# Fitting a minibinder to a TACK group methyltransferase domain-containing protein

This site asks a binder to cover a hydrophobic surface without offending the charges around it. On the target, a methyltransferase domain-containing protein from the TACK group, helices expose leucine, methionine, alanine and aromatic side chains, while lysines, an arginine and acidic residues line the margins. Burying the nonpolar groups is generally favorable, but a charged or polar group that loses its water needs a new partner. The binder, an 85-residue miniprotein, meets this surface with five strands and their loops.

Every structure and every verdict on binding here comes from computational prediction, and none has been measured.

Target sequence: MFIAPFVPSPSLVVAYMLKLADLKSGEVLFDMGAGDGRTVIMAAKAFGARGVGIELREDLAKKAMGSIHESGLDDRVTIVNDDMFNVNLTAADVVYLYLTTSANEKIKPKLERDLKKGARVVSHDYEVVGWHPEKIETFCENPQLGYPSHTIYLYRKT

Starting binder sequence: MKKVNKNGVDFVLSESEDNKGKTYYAQIFSLRKDGKILLFLKVFDEKLNLLEENAALPPIEEKELEKYTKLQEEMFEEFIKEVSQ

All mutations are in the binder. Each mutant is built from, and compared with, the incumbent, meaning the best design so far.

## Strands 2, 4 and 5 against the target's helices and rim

Mutant 1 combines E17D and N54V. Binder E17, on strand 2, hydrogen bonds through its backbone to target R76, and binder N54, on strand 5, rests against target L12. The pair is predicted to bind far more weakly than the starting design, which remains the incumbent. The mutant cannot be placed on the target with confidence, so there are no new contacts to read. Aspartate is a poorer strand former than glutamate, and valine replaces a polar amide with a branched hydrocarbon. Either change could be responsible.

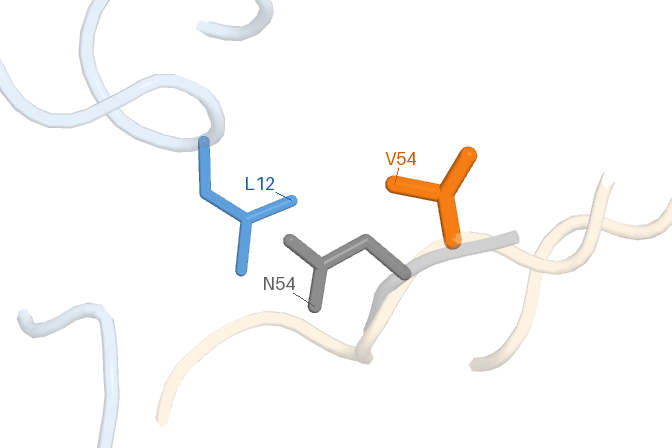
N54V beside target L12, with the mutant overlaid on the earlier design's pose and the old side chain in gray, the new one in orange and the target residue in blue. Each close-up shows one of several predicted models, with close polar atoms joined by dashes; the discussion ignores those that don't recur across predictions.

Mutant 2 carries V43I on strand 4, where the valine makes no consistent contact with the target. It scores above the incumbent and takes its place. Binder I43 just grazes target K45. Isoleucine keeps the beta branching that suits a strand and adds a carbon, so a plausible reading is that it extends the nonpolar face toward the target helix, although the new contact is thin evidence.

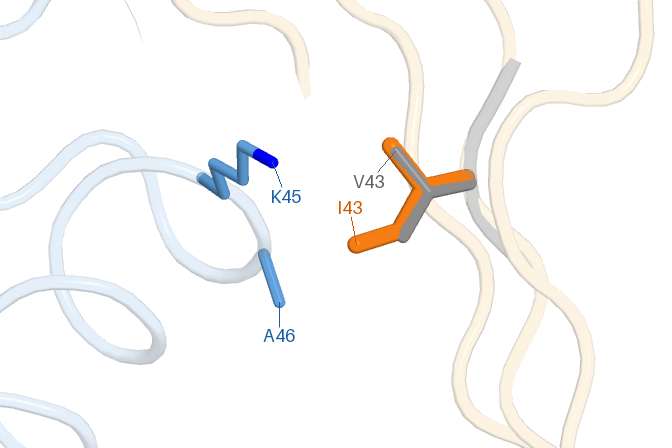
V43I with target K45 and A46.

Mutant 3 pairs L39V with the reversion I43V, both on strand 4. Binder L39 nestles among target L12, Y16 and F139, while I43 has only its light touch on target K45. Predicted affinity falls steeply, and the incumbent keeps both residues. No reliable bound arrangement emerges. The reversion alone would merely restore the starting design, a smaller step down, so L39V probably adds to the loss. Valine may be too short to reach into that hydrophobic cluster.

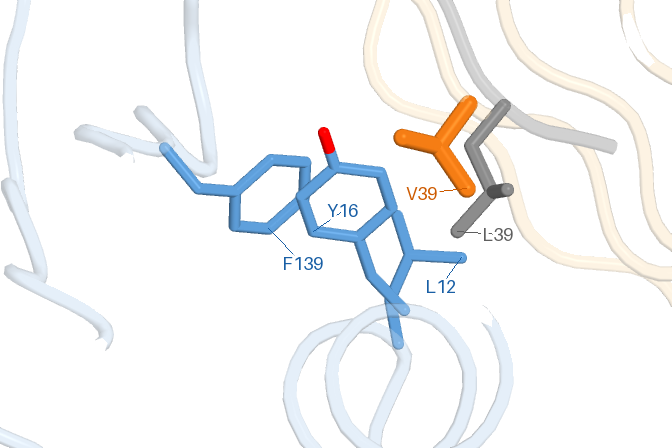
L39V with target L12, Y16 and F139.

Mutant 4 makes the single mutation E17K, at the residue whose backbone bonds to target R76. This is expected to reduce affinity greatly, and it is not kept. The binder's position on the target becomes uncertain. Lysine could supply the same backbone hydrogen bond, so the cause likely lies in the side chain, perhaps in bringing a positive charge near the arginine. Charge would not explain mutant 1, which keeps an acid here, but that mutant also alters position 54.

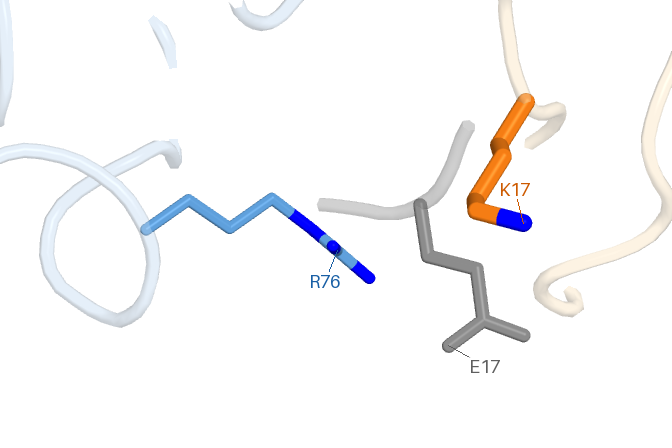
E17K near target R76, with the mutant superimposed on the earlier design's pose.

## The middle of the sheet and its flanking strands

Mutant 5 introduces I28E on strand 3, where the isoleucine lies against the ring of target F47. It scores far below the incumbent, and the prediction settles on no trustworthy complex. The likely difficulty is desolvation: a carboxylate in this position would have to give up water in exchange for a largely nonpolar neighbor.

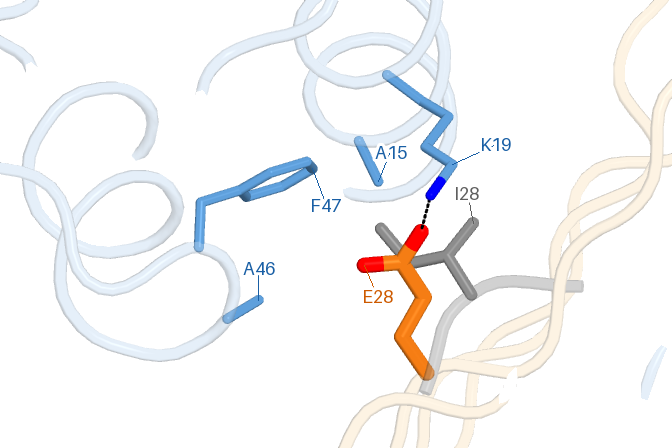
I28E with target A15, K19, A46 and F47.

Mutant 6 changes only the strand 5 asparagine that leans on target L12, through N54H. Binding is predicted to be much weaker, so the asparagine stays. There is no dependable model of the histidine's contacts. Taken with the valine in mutant 1, the result suggests a spot suited to a compact amide, where a ring or an early branch fits poorly.

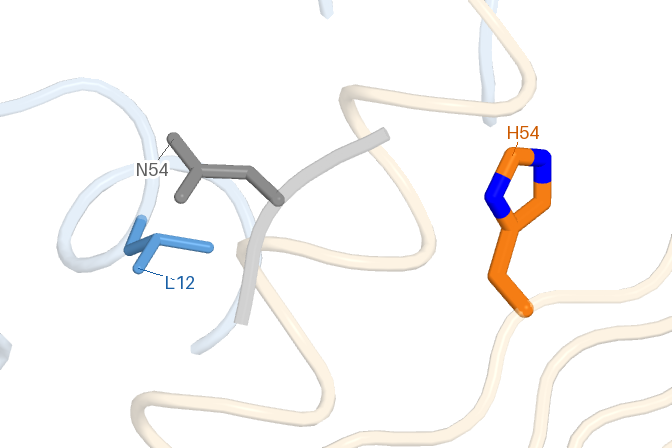
N54H and target L12, with the mutant placed in the earlier design's pose.

Mutant 7 joins S16A to E17K on strand 2. Binder S16 hydrogen bonds to the backbone of target A44 and K45, next to the bond between the E17 backbone and target R76. The double mutant falls far below the incumbent in predicted affinity and has no convincing placement. Alanine lacks the hydroxyl that serine offers the target helix, but E17K already produces a large loss alone, so the cost of S16A remains unknown.

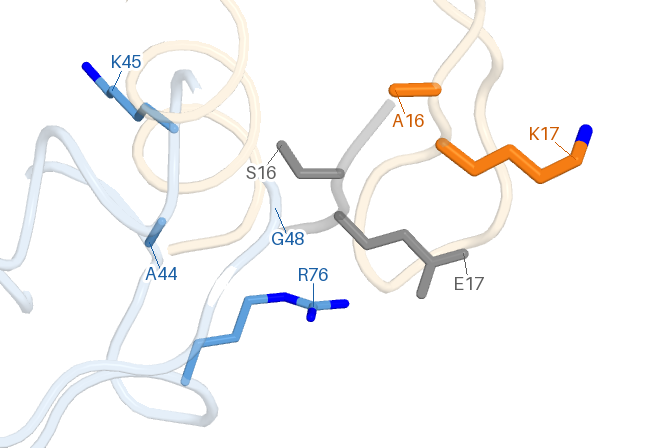
S16A and E17K with target A44, K45, G48 and R76, the mutant overlaid on the earlier design's pose.

Mutant 8 brings together N54W and P59Y. Binder N54 contacts target L12, and P59, in the loop after strand 5, skims target P143 and Q144. Together they are expected to reduce affinity sharply, and neither is retained. The bound geometry is too uncertain to interpret. Tryptophan fits the idea that position 54 tolerates little change in shape, but replacing proline may also loosen the loop, and the effects cannot be separated.

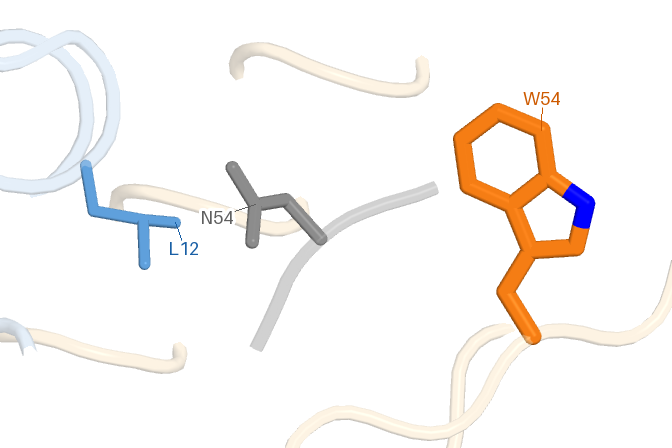
N54W next to target L12, with the mutant mapped onto the earlier design's pose.

Mutant 9 carries I28K, which puts a positive charge in place of the isoleucine touching target F47. It is predicted to bind far more weakly, and again no credible complex forms. Target K19 is nearby and might repel a lysine, but glutamate fares badly here too. The inference that covers both is that position 28 needs nonpolar bulk against the aromatic ring, and that charge of either sign is costly to bury.

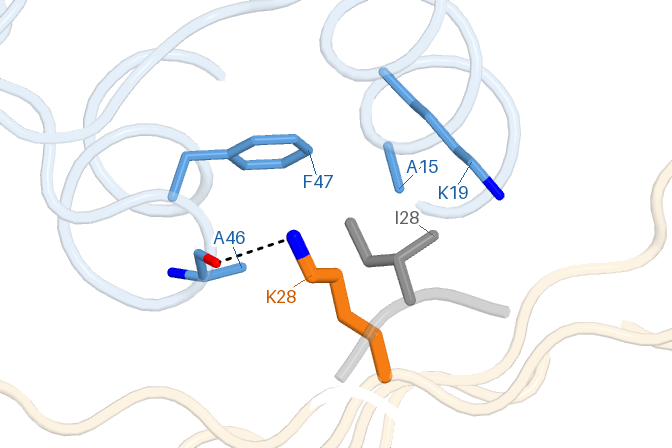
I28K with target A15, K19, A46 and F47.

## The hydrophobic patch and the loops around it

Mutant 10 combines L41Y on strand 4 with A55S on strand 5. Binder L41 sits against target M42, and A55 only brushes target L12 and E141. This design is predicted to bind more tightly and becomes the incumbent, carrying both mutations along with V43I.

Binder Y41 keeps the contact with target M42 and spreads onto target S11, L12 and A15, while S55 makes the same faint contacts as the alanine. Elsewhere, binder I43 settles against target A46, and binder A56 loses touch with target E141. The contacts point to the tyrosine, whose broad ring appears to bridge neighboring helical surfaces, but neither mutation is tested alone, so the gain belongs to the pair.

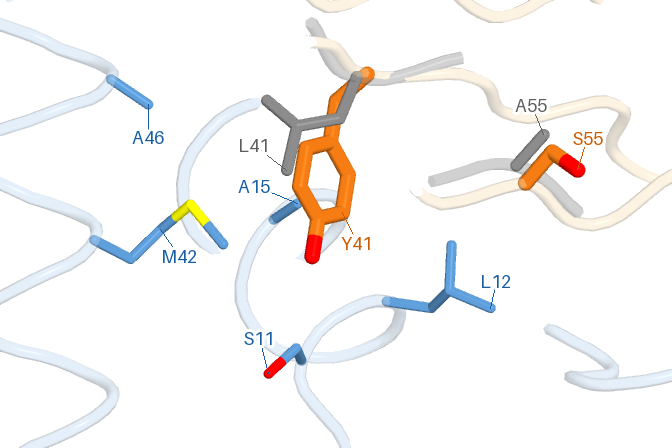
L41Y and A55S with target S11, L12, A15, M42 and A46.

Mutant 11 couples N19R with L39V. In the incumbent, binder loop residue N19 lies along target G72, L73, D74 and D75. It shares a backbone-to-backbone hydrogen bond with target G72 and also bonds to the main chain of target G72, D74 and D75. Binder L39 still sits among target L12, Y16 and F139. The mutant scores far below the incumbent and cannot be positioned reliably. A polar network and a hydrophobic contact are altered at once, and either could account for the drop.

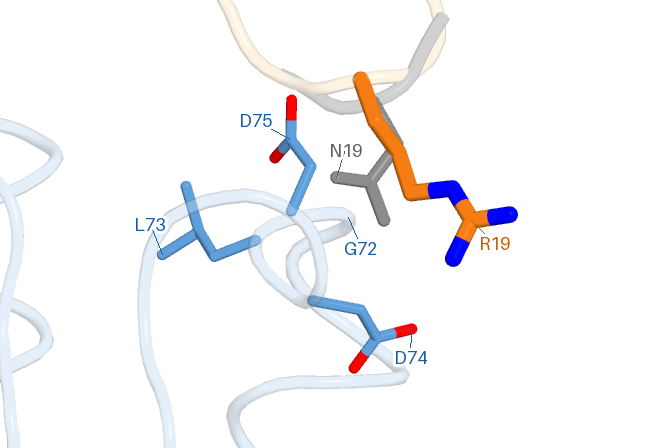
N19R with target G72, L73, D74 and D75.

Mutant 12 makes A56L on strand 5, where the alanine's methyl group meets target F139 and P143. The mutation is expected to reduce affinity, and alanine is retained. Binder L56 still touches target F139 but trades target P143 for E141. Other contacts appear: binder I28 with target K19, binder S30 with target Y16, and a hydrogen bond from binder R32 to the backbone of target T138. The larger side chain may nudge the sheet into a less favorable seating, a reminder that added contacts need not mean a better fit.

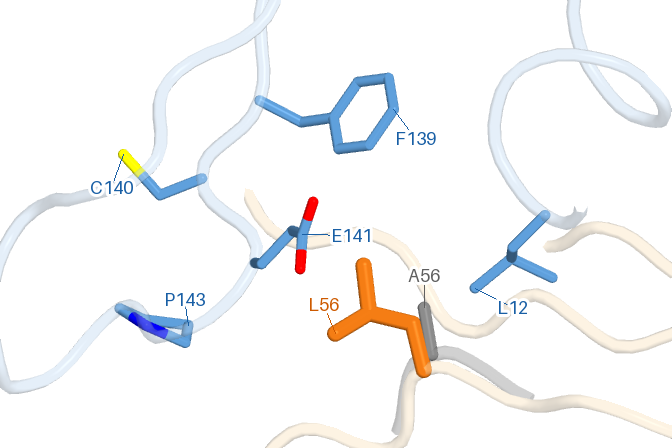
A56L with target L12, F139, C140, E141 and P143.

Mutant 13 takes N19R alone, replacing the asparagine that hydrogen bonds along the target loop from G72 to D75. It is predicted to bind much more weakly than the incumbent. Binder R19 holds only target D75, through a backbone hydrogen bond and some packing. An arginine might seem a natural partner for this acidic loop, yet no salt bridge appears. The loop seems to favor a short amide that can engage its main chain.

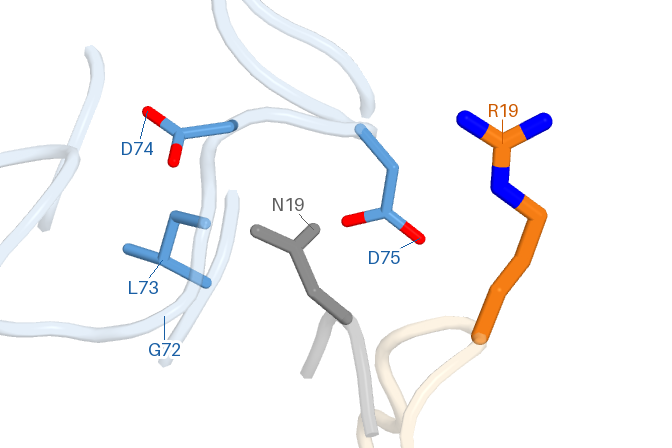
N19R as a single mutation, with target G72, L73, D74 and D75.

## Strand 3 and the amino terminus

Mutant 14 carries F29A, at a strand 3 phenylalanine with no lasting contact to the target. The change is expected to enhance affinity, and this mutant becomes the incumbent. Binder A29 does not engage the target either, but the margins shift. Binder K36 reaches target P143, binder A56 regains target E141, and binder D18 moves close to the like-charged target D75. Binder S16 loses its bond to the target A44 backbone, and binder N19 no longer rests on target D75. These mixed changes do not explain the gain, which may arise indirectly from the binder's own packing.

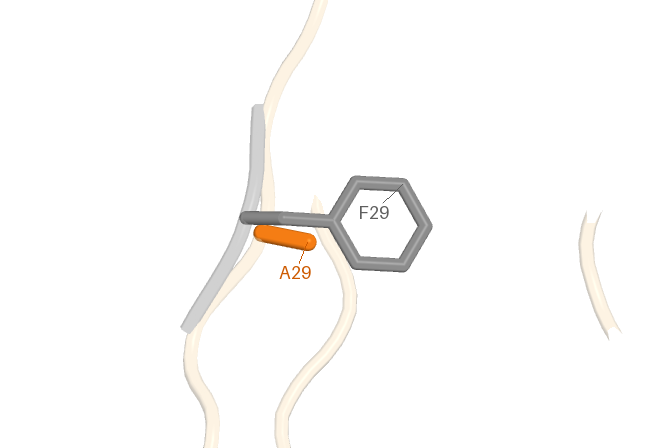
F29A, with no target residue near enough to be drawn.

Mutant 15 pairs A26G with the reversion S55A. Binder A26, on strand 3, presses against target A46, and S55 lightly touches target L12 and E141. The result scores below the incumbent, which stands. Binder G26 makes only glancing contact with target K45 and A46, while A55 has the same contacts as the serine. Glycine removes a methyl group and makes a strand more flexible, which could explain the loss, but a contribution from S55A cannot be excluded.

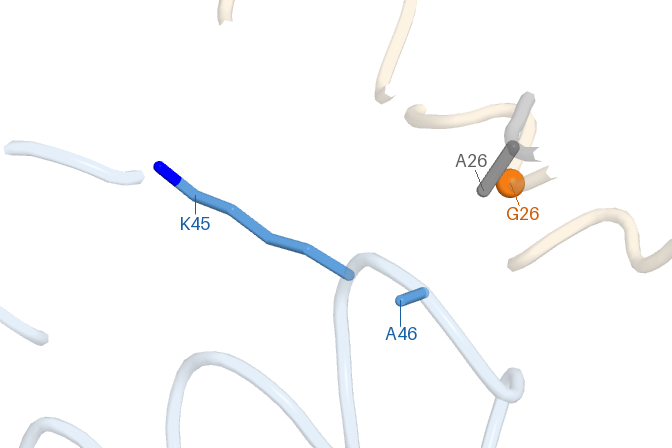
A26G with target K45 and A46.

Mutant 16 introduces M1R at the amino terminus, where the methionine lies across target K24 and F47. It is predicted to bind more weakly, so methionine stays. Binder R1 forms a salt bridge with target D22 and touches target K24 and S25, but it leaves target F47 and brings its charge close to that of K24. Binder I28 also gains contact with target K19, and binder L38 with target P143. The lost hydrophobic contact and the repulsion probably outweigh the new ion pair.

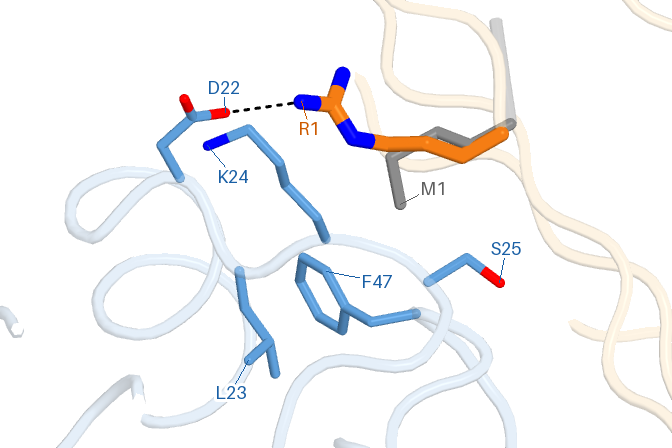
M1R with target D22, L23, K24, S25 and F47.

## The interface as a whole

The best design of the series is mutant 14, which carries F29A, L41Y, V43I and A55S. It scores far above the starting design, and its interface is predicted with confidence.

Final binder sequence: MKKVNKNGVDFVLSESEDNKGKTYYAQIASLRKDGKILLFYKIFDEKLNLLEENSALPPIEEKELEKYTKLQEEMFEEFIKEVSQ

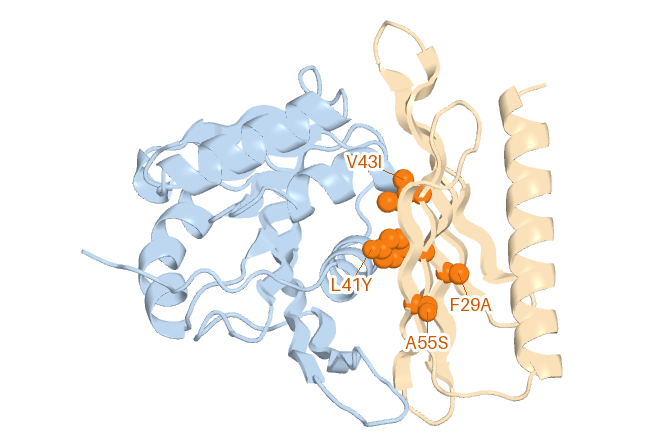
The whole final complex, with the target in pale blue, the binder in pale orange and the side chains that differ from the start as orange spheres.

The predictions favor a continuous hydrophobic face across the binder's sheet: I28 and M1 on target F47, I37 and L39 on target Y16 and F139, and I43 reaching target K45 and A46. Tyrosine at binder position 41, spanning target L12, A15 and M42, is favored in company with S55. Small side chains matter too. Alanine is preferred to leucine at binder position 56, probably to glycine at 26, and to phenylalanine at 29, away from the contact surface.

At the rim, the predictions favor asparagine at binder positions 19 and 54 and glutamate at 17. The final model also holds salt bridges from binder K3 to target D22 and from binder R32 to target E137, plus hydrogen bonds from binder S14 to the target A46 backbone and from binder S30 to target K19, though no mutant tests these. The changes to avoid, by these predictions, are charge of either sign at binder position 28, positive charge at 1, 17 or 19, a ring at 54, extra bulk at 56 and, most likely, a shorter side chain at 39.